Student: The residue that stands out at this site is a phenylalanine in a loop, greasy and aromatic among mostly polar and charged neighbours. It belongs to an NADPH-dependent FMN reductase-like domain-containing protein from bacteria, and the binder is a minibinder of 83 residues.
Target sequence: MAPGQNLWAGEKGVKNKSGREKIKVLGIAASPRRGGNTDILLDRVLEGAASRGAEVEKVVLRGFNIEPCRECNSCQKTGQCVVEDDMQLLYSKIEEANALILASPIFFMSVSAYAKAFIERCQAMWARKYVLGRPLGKESTRSRRRGMFICVGATKGSRLFEGAILTMKYFFDAIDMQYHSNLLYRNVEDKGEIKDHPEALEEAFKAGQELVDFEKEPLHVSEMMSVRPTIEDTLKA
Starting binder sequence: MKLSFELKEDKEDDEFRVYQSYGDEPLARPFLLDKKEDAEKTLEYGKNEAEKLGNVTFKEYKKFVIEVRAKQMEIKQESKLKQ

Structure prediction before any mutation:
Amino acid sequence: MAPGQNLWAGEKGVKNKSGREKIKVLGIAASPRRGGNTDILLDRVLEGAASRGAEVEKVVLRGFNIEPCRECNSCQKTGQCVVEDDMQLLYSKIEEANALILASPIFFMSVSAYAKAFIERCQAMWARKYVLGRPLGKESTRSRRRGMFICVGATKGSRLFEGAILTMKYFFDAIDMQYHSNLLYRNVEDKGEIKDHPEALEEAFKAGQELVDFEKEPLHVSEMMSVRPTIEDTLKA
Amino acid sequence: MKLSFELKEDKEDDEFRVYQSYGDEPLARPFLLDKKEDAEKTLEYGKNEAEKLGNVTFKEYKKFVIEVRAKQMEIKQESKLKQ
Repeated sequence: MAPGQNLWAGEKGVKNKSGREKIKVLGIAASPRRGGNTDILLDRVLEGAASRGAEVEKVVLRGFNIEPCRECNSCQKTGQCVVEDDMQLLYSKIEEANALILASPIFFMSVSAYAKAFIERCQAMWARKYVLGRPLGKESTRSRRRGMFICVGATKGSRLFEGAILTMKYFFDAIDMQYHSNLLYRNVEDKGEIKDHPEALEEAFKAGQELVDFEKEPLHVSEMMSVRPTIEDTLKA
Repeated sequence: MKLSFELKEDKEDDEFRVYQSYGDEPLARPFLLDKKEDAEKTLEYGKNEAEKLGNVTFKEYKKFVIEVRAKQMEIKQESKLKQ
């Protein structure tokens, strides 16, 4: 049995008071350092989701040995990556999740290298979806799969997030998730600086609550690419 | 070769780290945990399973590390649910 199989399925499903299986939320922390701004925001989003009864799990990529894709294309035949590293533990969690949140700082107008390696290794899921024509996610979760992107950058430029958002659009498509929402904050540089902005932390909590509200339609992707240059501009709705 | 483990506290990051080695070579990223108890459980699991295996090849070691990581994830999630 391959490592990482059934991490969610090897245990009893967690149910809310109604007896229905809980909404599962997977948070991916792609910051190279613990306690950074995106890590703080991710924690608040996960708390918001949990406040609505969701089962949440956080994966800290800096603690996982995930090599980049080798472009061997073996997954086009099997739907599975042949690289034996910690990414093998994550495929089933991605499939079973009703929501996945990726939180990354901006490095060179894009996501972190940790995030990028993780994203590249989801080529196996792209191959399963588009080459093999096999469904992603269990039947019980297939219609309820949402992606959320959290990103923070130190500068004010209006184009700061364009490359990262494009990457995330194609990533969520590859794992068969609807790009539901994002939290994008400019002009936040120092470690932990986001804590000085309680309005952003409250927005993150509410965004987590909304992420797991599957009765509500998500925003169109083009609207999400309209990112303001400051936290205050981003938070105005 | 022999598998070994070491638990260290990183006080600056408020983090516990379980390092693993294959022979004299420290390999792979450490297992990261927020609580000492969880790190100790991960360490104990790793040591106990390594004793069952004895000497292993590098390929067997890589699979072993993934298995310990899976257990570490279970320990962390179980600790969170008991709060």
How does the starting design sit against that phenylalanine?

Tutor: The phenylalanine is target Phe64. Binder Arg29, in a loop, and binder Arg69 and Met73, on helix 2, all pack on it. Nearby, binder Ile66 and Ala70 rest on target Leu89. At the other end, binder Glu15 and Asp34 form salt bridges with target Arg62 and Arg34, respectively. Both the structures and the outcomes we discuss come from computer models, and no experiment has yet checked any of them.

Student: Start with Lys59Tyr and Met73Val, both on binder helix 2. Do they damage binding to the target?

Tutor: They do; predicted binding suffers, so the starting sequence remains the working design. There, Met73 packs on target Leu7, Phe64, Leu89 and Lys93, while Lys59 only comes near target Glu84. The model finds no pose it trusts for the variant, so its new contacts can't be read. Valine is shorter than methionine and may fill this greasy patch less well, but the loss of Lys59's charge could matter too.

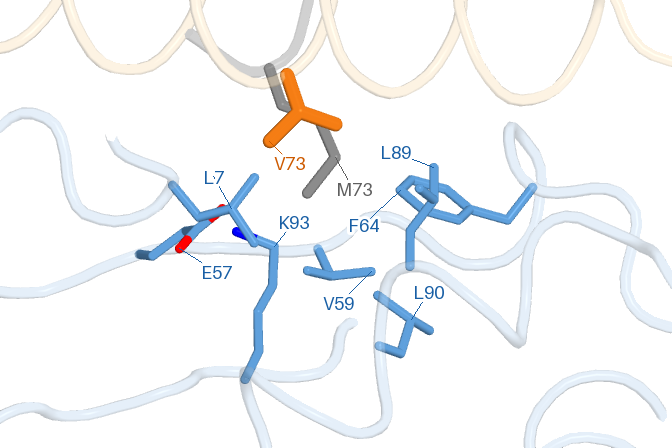
Close-up of Met73Val, old side chain gray and new one orange, with target residues Leu7, Phe64, Leu89 and Lys93 among those in blue. Dashes in these pictures mark polar contacts in a single prediction; a bond that most other predictions lack is treated as absent in the text.

Student: Next come Arg29Met, in the binder loop, and Glu78Asn, on helix 2. After these substitutions, how well does this binder bind?

Tutor: Probably less well than before, so neither is carried forward. Arg29 packs on target Gly63, Phe64 and Tyr114, and its side chain hydrogen-bonds to the backbone of Phe64. Met29 still packs on Gly63 and Phe64, and adds Asn65, but loses Tyr114 and the hydrogen bond. Glu78 has no steady target contact, and Asn78 merely comes close to target Glu11. A likely reason is that methionine's nonpolar side chain cannot replace the lost hydrogen bond.

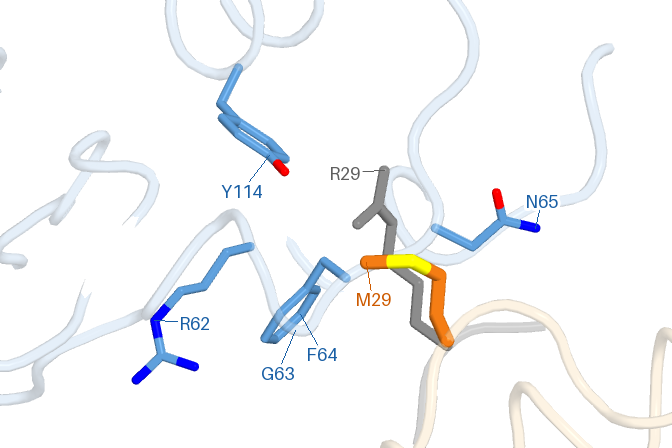
Close-up of Arg29Met, with target residues Gly63, Phe64, Asn65 and Tyr114 among those drawn.

Student: This step has three substitutions: Ala28Lys and Arg29Asn in the loop, and Arg69Lys on helix 2. Would you keep the variant or drop it?

Tutor: Keep it; predicted binding improves, and all three substitutions join the working design. Asn29 keeps the side-chain hydrogen bond to the backbone of target Phe64, adds one from its own backbone to target Asn65, and packs on Arg62, Gly63 and Asn65. Lys69 gives up Arg69's salt bridge with target Asp86 but keeps its packing and its hydrogen bond to the backbone of Gly63. Lys28 sits loosely near Asn65. Elsewhere, binder Glu15 gains a salt bridge with target Arg34 and Leu27 packs on Asn65, while Gln77 loses its contacts with Val56 and Glu57. Small, polar asparagine may suit this loop, but the step can't say which substitution helps.

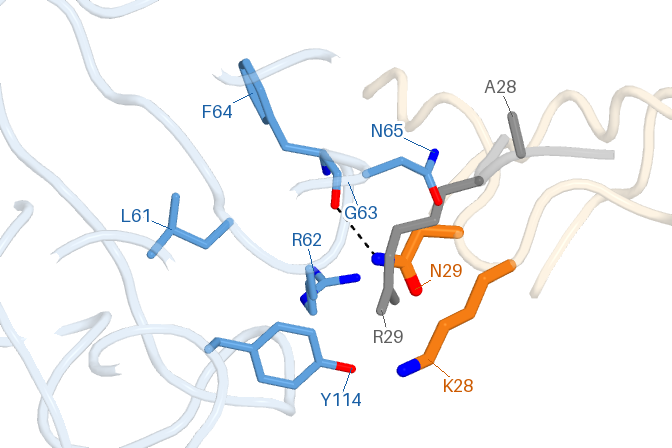
Close-up of Arg29Asn and Ala28Lys, with target residues Arg62, Gly63, Phe64 and Asn65 among those drawn.

Student: Now Asn29Arg in the loop, with Lys62Glu and Lys69Ile on helix 2. Does this variant outperform the working design at binding?

Tutor: No, it is predicted to underperform by a wide margin, and the working design stands. Asn29 and Lys69 lose the roles just described, and Lys62 had been close to target Glu84. No trustworthy pose emerges to show what replaces them. One plausible reason is charge: the helix loses two lysines that sit near target acids, and one of them becomes an acid itself. The three effects remain tangled together.

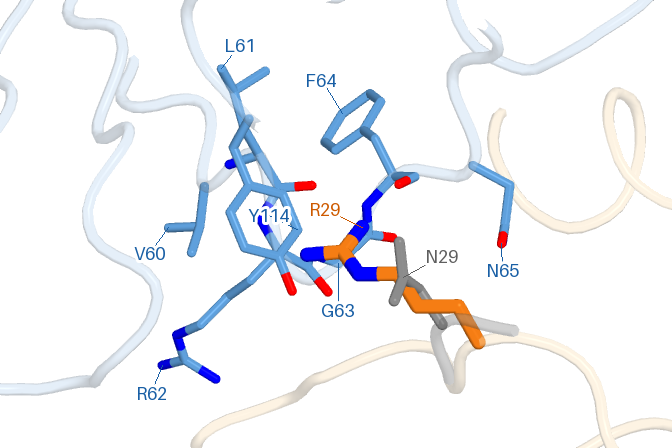
Close-up of Asn29Arg, the variant laid onto the earlier design's pose, with target residues Arg62, Gly63, Phe64 and Asn65 among those drawn.

Student: Take Ile66Pro and Ala70Ser, both on helix 2. Do they disrupt the binder's association with the target?

Tutor: Yes, the predictions have association disrupted, and both are dropped. Ile66 packs on target Glu84, Asp85 and Leu89; Pro66 keeps only Leu89. Ser70 still packs on Leu89, as Ala70 does. Further along, binder Met73 loses Leu89 and Lys93, though binder Lys62 gains a salt bridge with target Glu67. Proline generally fits poorly inside a helix, which may be why contacts beyond position 66 change as well.

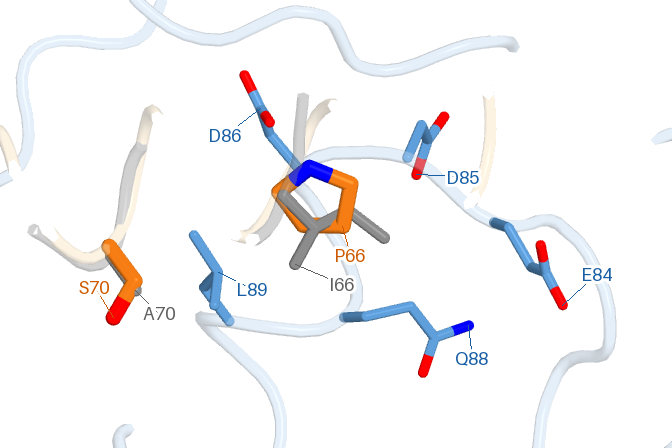
Close-up of Ile66Pro and Ala70Ser, with target residues Glu84, Asp85 and Leu89 among those drawn.

Student: Position 66 again: Ile66Phe, with Glu74Asp and Gln77Arg, all on helix 2. Is the variant worth synthesizing if my goal is a tighter predicted binder?

Tutor: No, it probably binds much worse, and the working design is unchanged. Ile66 has the packing on Glu84, Asp85 and Leu89 to lose. Glu74 only approaches target Met1, and Gln77 has no steady contact in the working design. The model offers no dependable pose for the variant. Phenylalanine's larger ring may not fit where isoleucine does, but the other two substitutions can't be ruled out as causes.

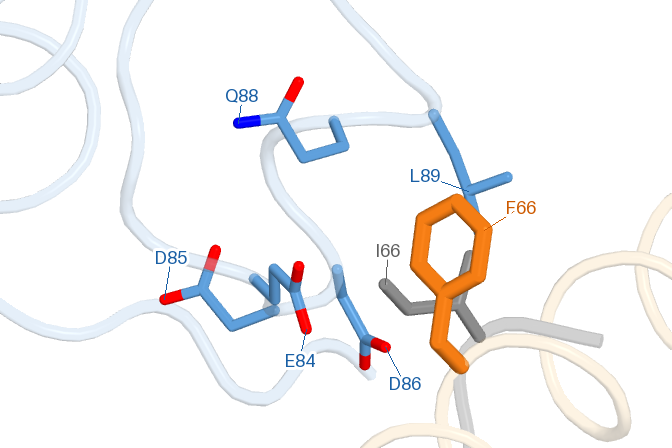
Close-up of Ile66Phe, with target residues Glu84, Asp85 and Leu89 among those drawn.

Student: Then Lys28Gln in the loop and Leu81Asn near the end of helix 2. Do these damage binding to the target?

Tutor: They do; predicted binding suffers badly, and Lys28 and Leu81 stay. Yet little changes at the interface. Gln28 hovers near target Asn65 much as Lys28 does, Asn81 comes close to target Ala9 where Leu81 has no steady contact, and binder Asn29 even gains packing on Phe64. These contacts don't explain so large a drop.

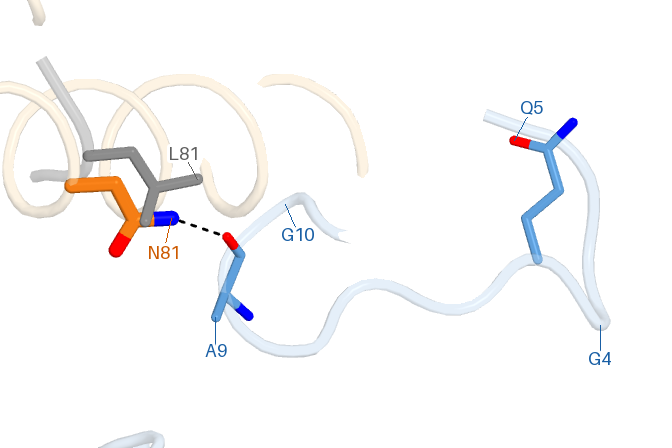
Close-up of Leu81Asn, with target residues Gly4, Gln5, Ala9 and Gly10 drawn.

Student: What about two rings in the loop, Leu27Phe and Asn29His? After those substitutions, how well does this binder bind?

Tutor: Probably much less well than before, so neither is kept. Leu27 packs on target Asn65, but Phe27 has no steady contact. His29 keeps only packing on Asn65, losing Arg62, Gly63 and both of Asn29's hydrogen bonds. Binder Glu15 also loses its salt bridge with target Arg34. Two hydrogen bonds appear elsewhere, from the backbone of binder Asp13 to Arg34 and from the side chain of Gln77 to the backbone of Val56. Both new side chains are bulkier than the old, which may push the loop out of place.

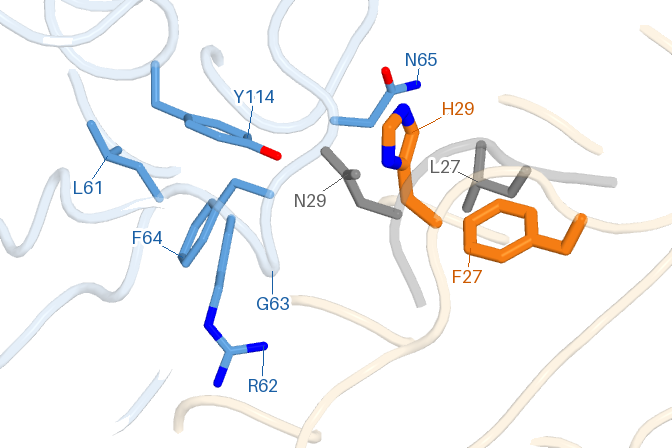
Close-up of Asn29His and Leu27Phe, with target residues Arg62, Gly63, Phe64 and Asn65 among those drawn.

Student: The next step pairs Tyr61Phe with Lys69Arg, which restores the starting residue at 69. Both are on helix 2. Would you keep the variant or drop it?

Tutor: Drop it; binding is predicted to suffer. Arg69 retains everything Lys69 does, the hydrogen bond to the backbone of Gly63 and the packing on Phe64, Asp86 and Leu89, and adds a salt bridge with Asp86. Position 61 has no steady target contact either way. Binder Asn29 trades packing on Arg62 for packing on Phe64, and Lys63 now packs on Glu84. The contacts don't account for the loss; they do show that an added salt bridge doesn't guarantee a better prediction.

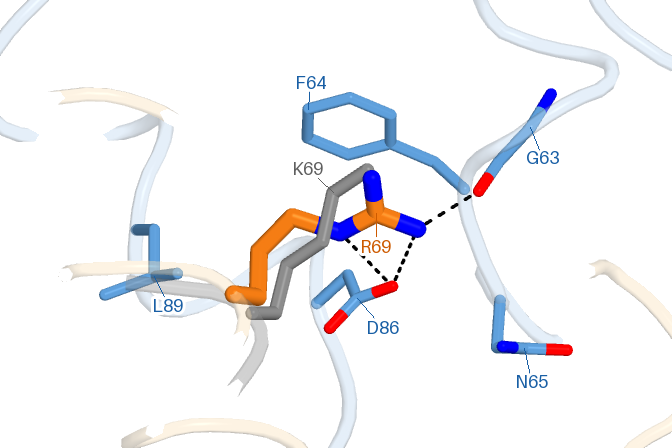
Close-up of Lys69Arg, with target residues Gly63, Phe64, Asp86 and Leu89 among those drawn.

Student: Now Glu15Arg on strand 2, with Ile66Leu on helix 2. Does this variant outperform the working design at binding?

Tutor: No, it is expected to fall far short, and both original residues stay. Glu15 packs on target Arg34 and forms salt bridges with Arg34 and Arg62, while Ile66 has its usual packing. No pose is reliable enough to show the new contacts. Arg15 would set a positive charge against two others, a likely source of repulsion, though Ile66Leu may contribute.

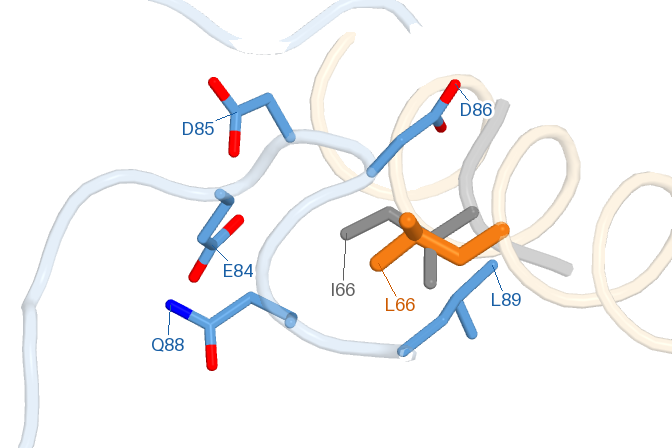
Close-up of Ile66Leu, with target residues Glu84, Asp85 and Leu89 among those drawn.

Student: Suppose the charge at 15 is kept: Glu15Asp, together with Lys28Leu in the loop. Do these disrupt the binder's association with the target?

Tutor: Yes, association is strongly disrupted in the predictions, and the working design holds. Glu15's salt bridges with Arg34 and Arg62 are at stake, along with Lys28's loose approach to Asn65. Again the model commits to no clear pose. Aspartate carries the same charge on a shorter side chain, so it may not reach both arginines, but losing Lys28's charge could also count.

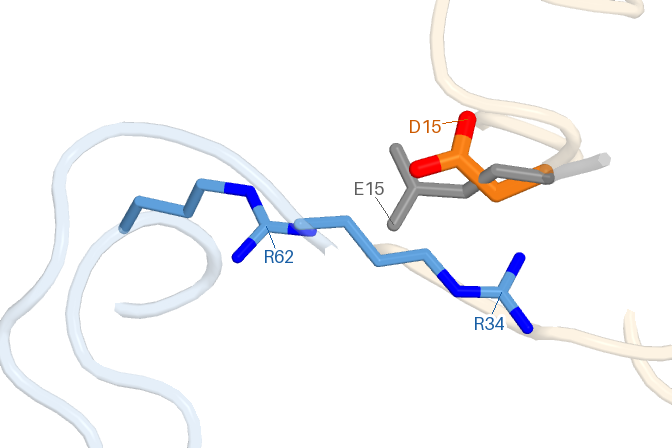
Close-up of Glu15Asp, with target residues Arg34 and Arg62 drawn.

Student: Here is a step with Phe16Trp on strand 2 and Glu51Lys on helix 1. Is the variant worth synthesizing if I'm after stronger predicted binding?

Tutor: Yes, likely worth it: binding is predicted to improve, and both substitutions enter the working design. Neither position has a steady target contact, before or after. The interface contacts therefore don't explain the gain, and nothing here shows whether Trp16, Lys51 or the pair is responsible.

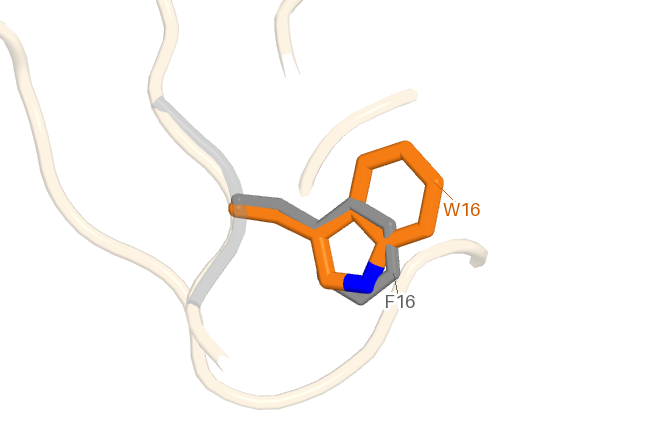
Close-up of Phe16Trp, with no target residue close enough to be drawn.

Student: From that design, try Asp13Glu in a loop with Lys63Arg and Lys71Phe on helix 2. Do they damage binding to the target?

Tutor: They do; predicted binding suffers, and none is carried forward. Asp13 packs on target Arg34 and forms a salt bridge with target Lys191. Glu13 keeps the salt bridge but loses the packing. Lys63 has a salt bridge with target Glu84, whereas Arg63 is only nearby. Position 71 has no steady contact either way, and Asn29 gains packing on Gly63. The weaker charge pairing at Glu84 may be part of the reason.

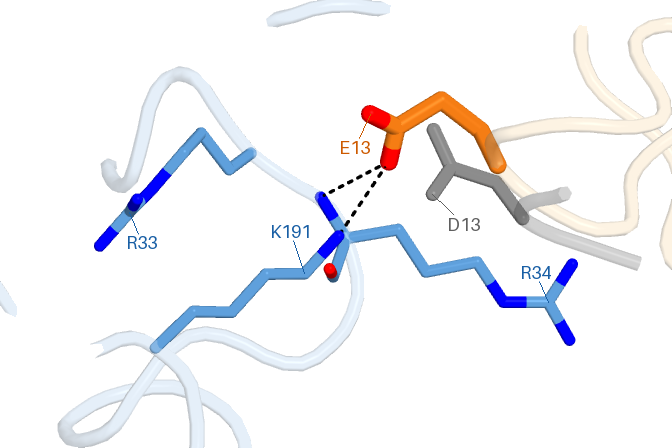
Close-up of Asp13Glu, with target residues Arg33, Arg34 and Lys191 drawn.

Student: Lys63Arg returns, now with Lys76Ala, also on helix 2. After these, how well does this binder bind?

Tutor: Probably about as well as before, so the working design stays as it is. This time Arg63 keeps the salt bridge with Glu84, as fits a swap between two positively charged side chains. Lys76 lies close to target Lys58 and Val60, and Ala76 has no steady contact. Binder Glu15 loses its salt bridge with Arg34, without a predicted net cost.

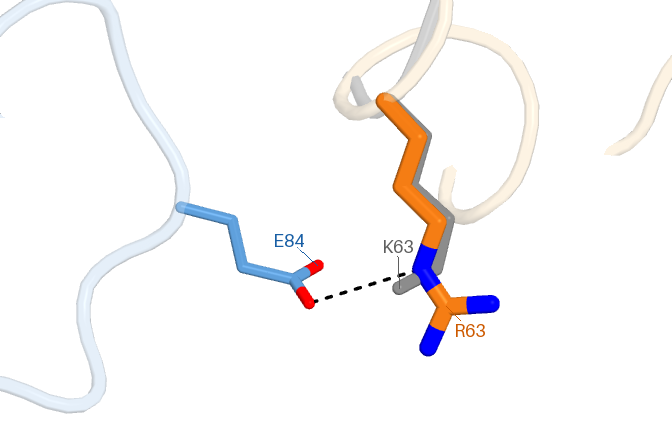
Close-up of Lys63Arg, with target residue Glu84 drawn.

Student: Asp13Glu also comes back, this time with Gln72Tyr on helix 2. Would you keep the variant or drop it?

Tutor: Drop it; binding is predicted to suffer heavily. Glu13 again holds Lys191 but not the packing on Arg34. Glu15 loses its salt bridge with Arg34, and Asn29 its packing on Arg62. Tyr72 comes near Phe64, where Gln72 makes no steady contact, and Lys69 gains a salt bridge with Asp86. Glutamate's extra length may suit Arg34 less well, but Tyr72 could share the blame.

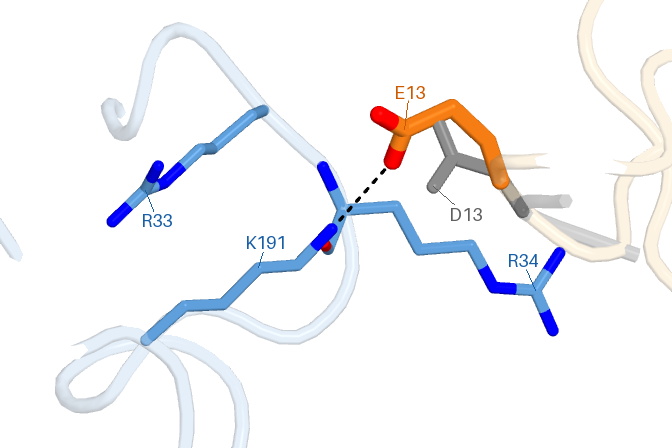
Close-up of Asp13Glu, here from the variant that also carries Gln72Tyr, with target residues Arg33, Arg34 and Lys191 drawn.

Student: Then Glu15Gln on strand 2 and Lys80Ile on helix 2. Does this variant outperform the working design at binding?

Tutor: No, it is predicted to underperform badly, and Glu15 and Lys80 remain. Gln15 only skims Arg34 and Arg62, with no salt bridge to either. Lys80 sits close to target Val56, and Ile80 has no steady contact. The backbone of Asp13 gains a hydrogen bond to Arg34, and binder Arg17 no longer sits close to the like charge of Arg62. Glutamine is similar in size to glutamate but neutral, so the missing charge is a reasonable suspect.

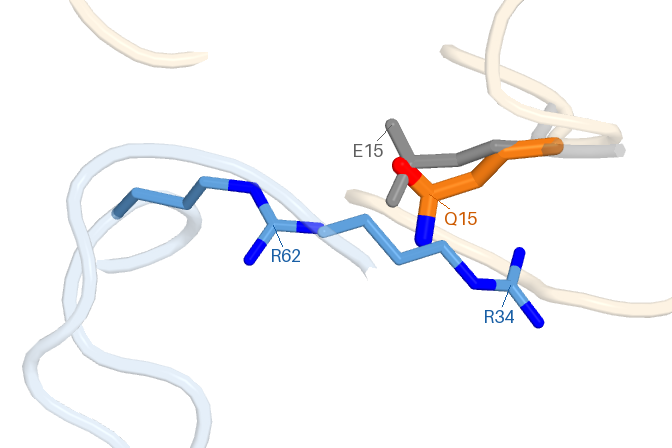
Close-up of Glu15Gln, with target residues Arg34 and Arg62 drawn.

Student: And Glu15Ala with Val65Ile, on helix 2? Do these disrupt the binder's association with the target?

Tutor: Yes, strongly, according to the predictions, and neither is kept. Ala15 only comes near Arg34. Asp13 partly steps in, with a backbone hydrogen bond to Arg34 and a salt bridge with Arg62, but Asn29 loses packing on Asn65 and Leu32 on Gly63. Position 65 stays close to Asp86 either way. Alanine has neither the charge nor the length to pair with the arginines, which probably matters here.

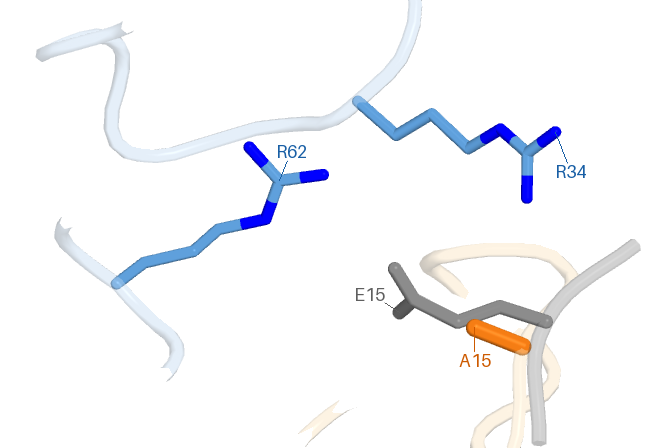
Close-up of Glu15Ala, with target residues Arg34 and Arg62 drawn.

Student: Now Asp13Leu in the loop with Lys69Ala on helix 2. Is the variant worth synthesizing if my goal is better predicted binding?

Tutor: No, it probably binds far worse, and the working design stands. Asp13's contacts with Arg34 and Lys191 are at risk, as are Lys69's hydrogen bond to the backbone of Gly63 and its packing on Phe64, Asp86 and Leu89. No convincing pose shows what remains. Both substitutions remove a charged side chain, a likely reason, though their shares can't be separated.

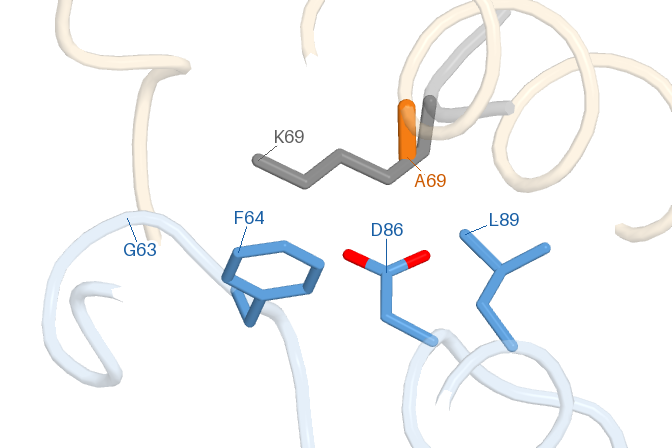
Close-up of Lys69Ala, with target residues Gly63, Phe64, Asp86 and Leu89 drawn.

Student: So which design comes out on top?

Tutor: The one reached with Phe16Trp and Glu51Lys, which also carries Ala28Lys, Arg29Asn and Arg69Lys. It is predicted to bind far better than the starting design.
Final binder sequence: MKLSFELKEDKEDDEWRVYQSYGDEPLKNPFLLDKKEDAEKTLEYGKNEAKKLGNVTFKEYKKFVIEVKAKQMEIKQESKLKQ

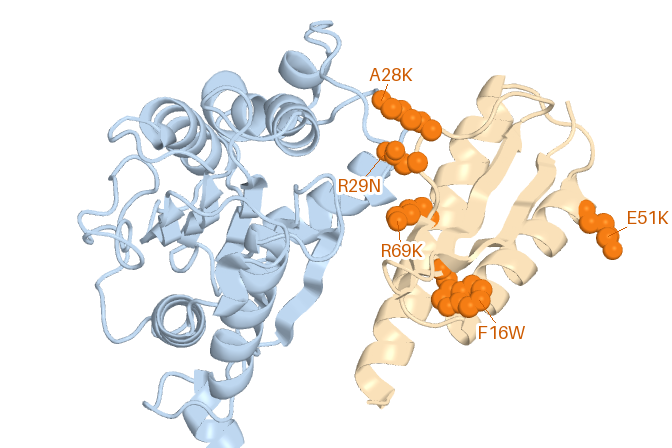
The whole final complex, target pale blue and binder pale orange, with the side chains that differ from the start as orange spheres.

Student: What does this target want from a binder, then?

Tutor: The predictions favor acids facing the target's basic patch. Glutamate at 15 answers Arg34 and Arg62, and every replacement tried there, whether reversed, shortened, neutral or truncated, ranks far lower. Aspartate at 13, near Arg34 and Lys191, is also favored over glutamate and leucine. In the loop, asparagine at 29 suits the stretch from Arg62 to Asn65; arginine, histidine and, earlier, methionine all sit in lower-ranked designs.

On helix 2, the favored pattern mixes grease with positive charge. Isoleucine at 66 and methionine at 73 cover Leu89 and its surroundings, and proline, phenylalanine and leucine at 66, or valine at 73, come with losses. Lysine at 69 serves Gly63, Phe64 and Asp86 better than isoleucine, alanine or apparently arginine. At 63, facing Glu84, lysine or arginine may do.

So avoid removing or reversing the charges that face Arg34 and Arg62, putting bulky rings in the loop at 27 and 29, and reshaping the side chain at 66. Hold these lessons with some doubt, because every step changes more than one residue. The gain that came with Trp16 and Lys51 is a reminder that contacts alone don't explain every prediction.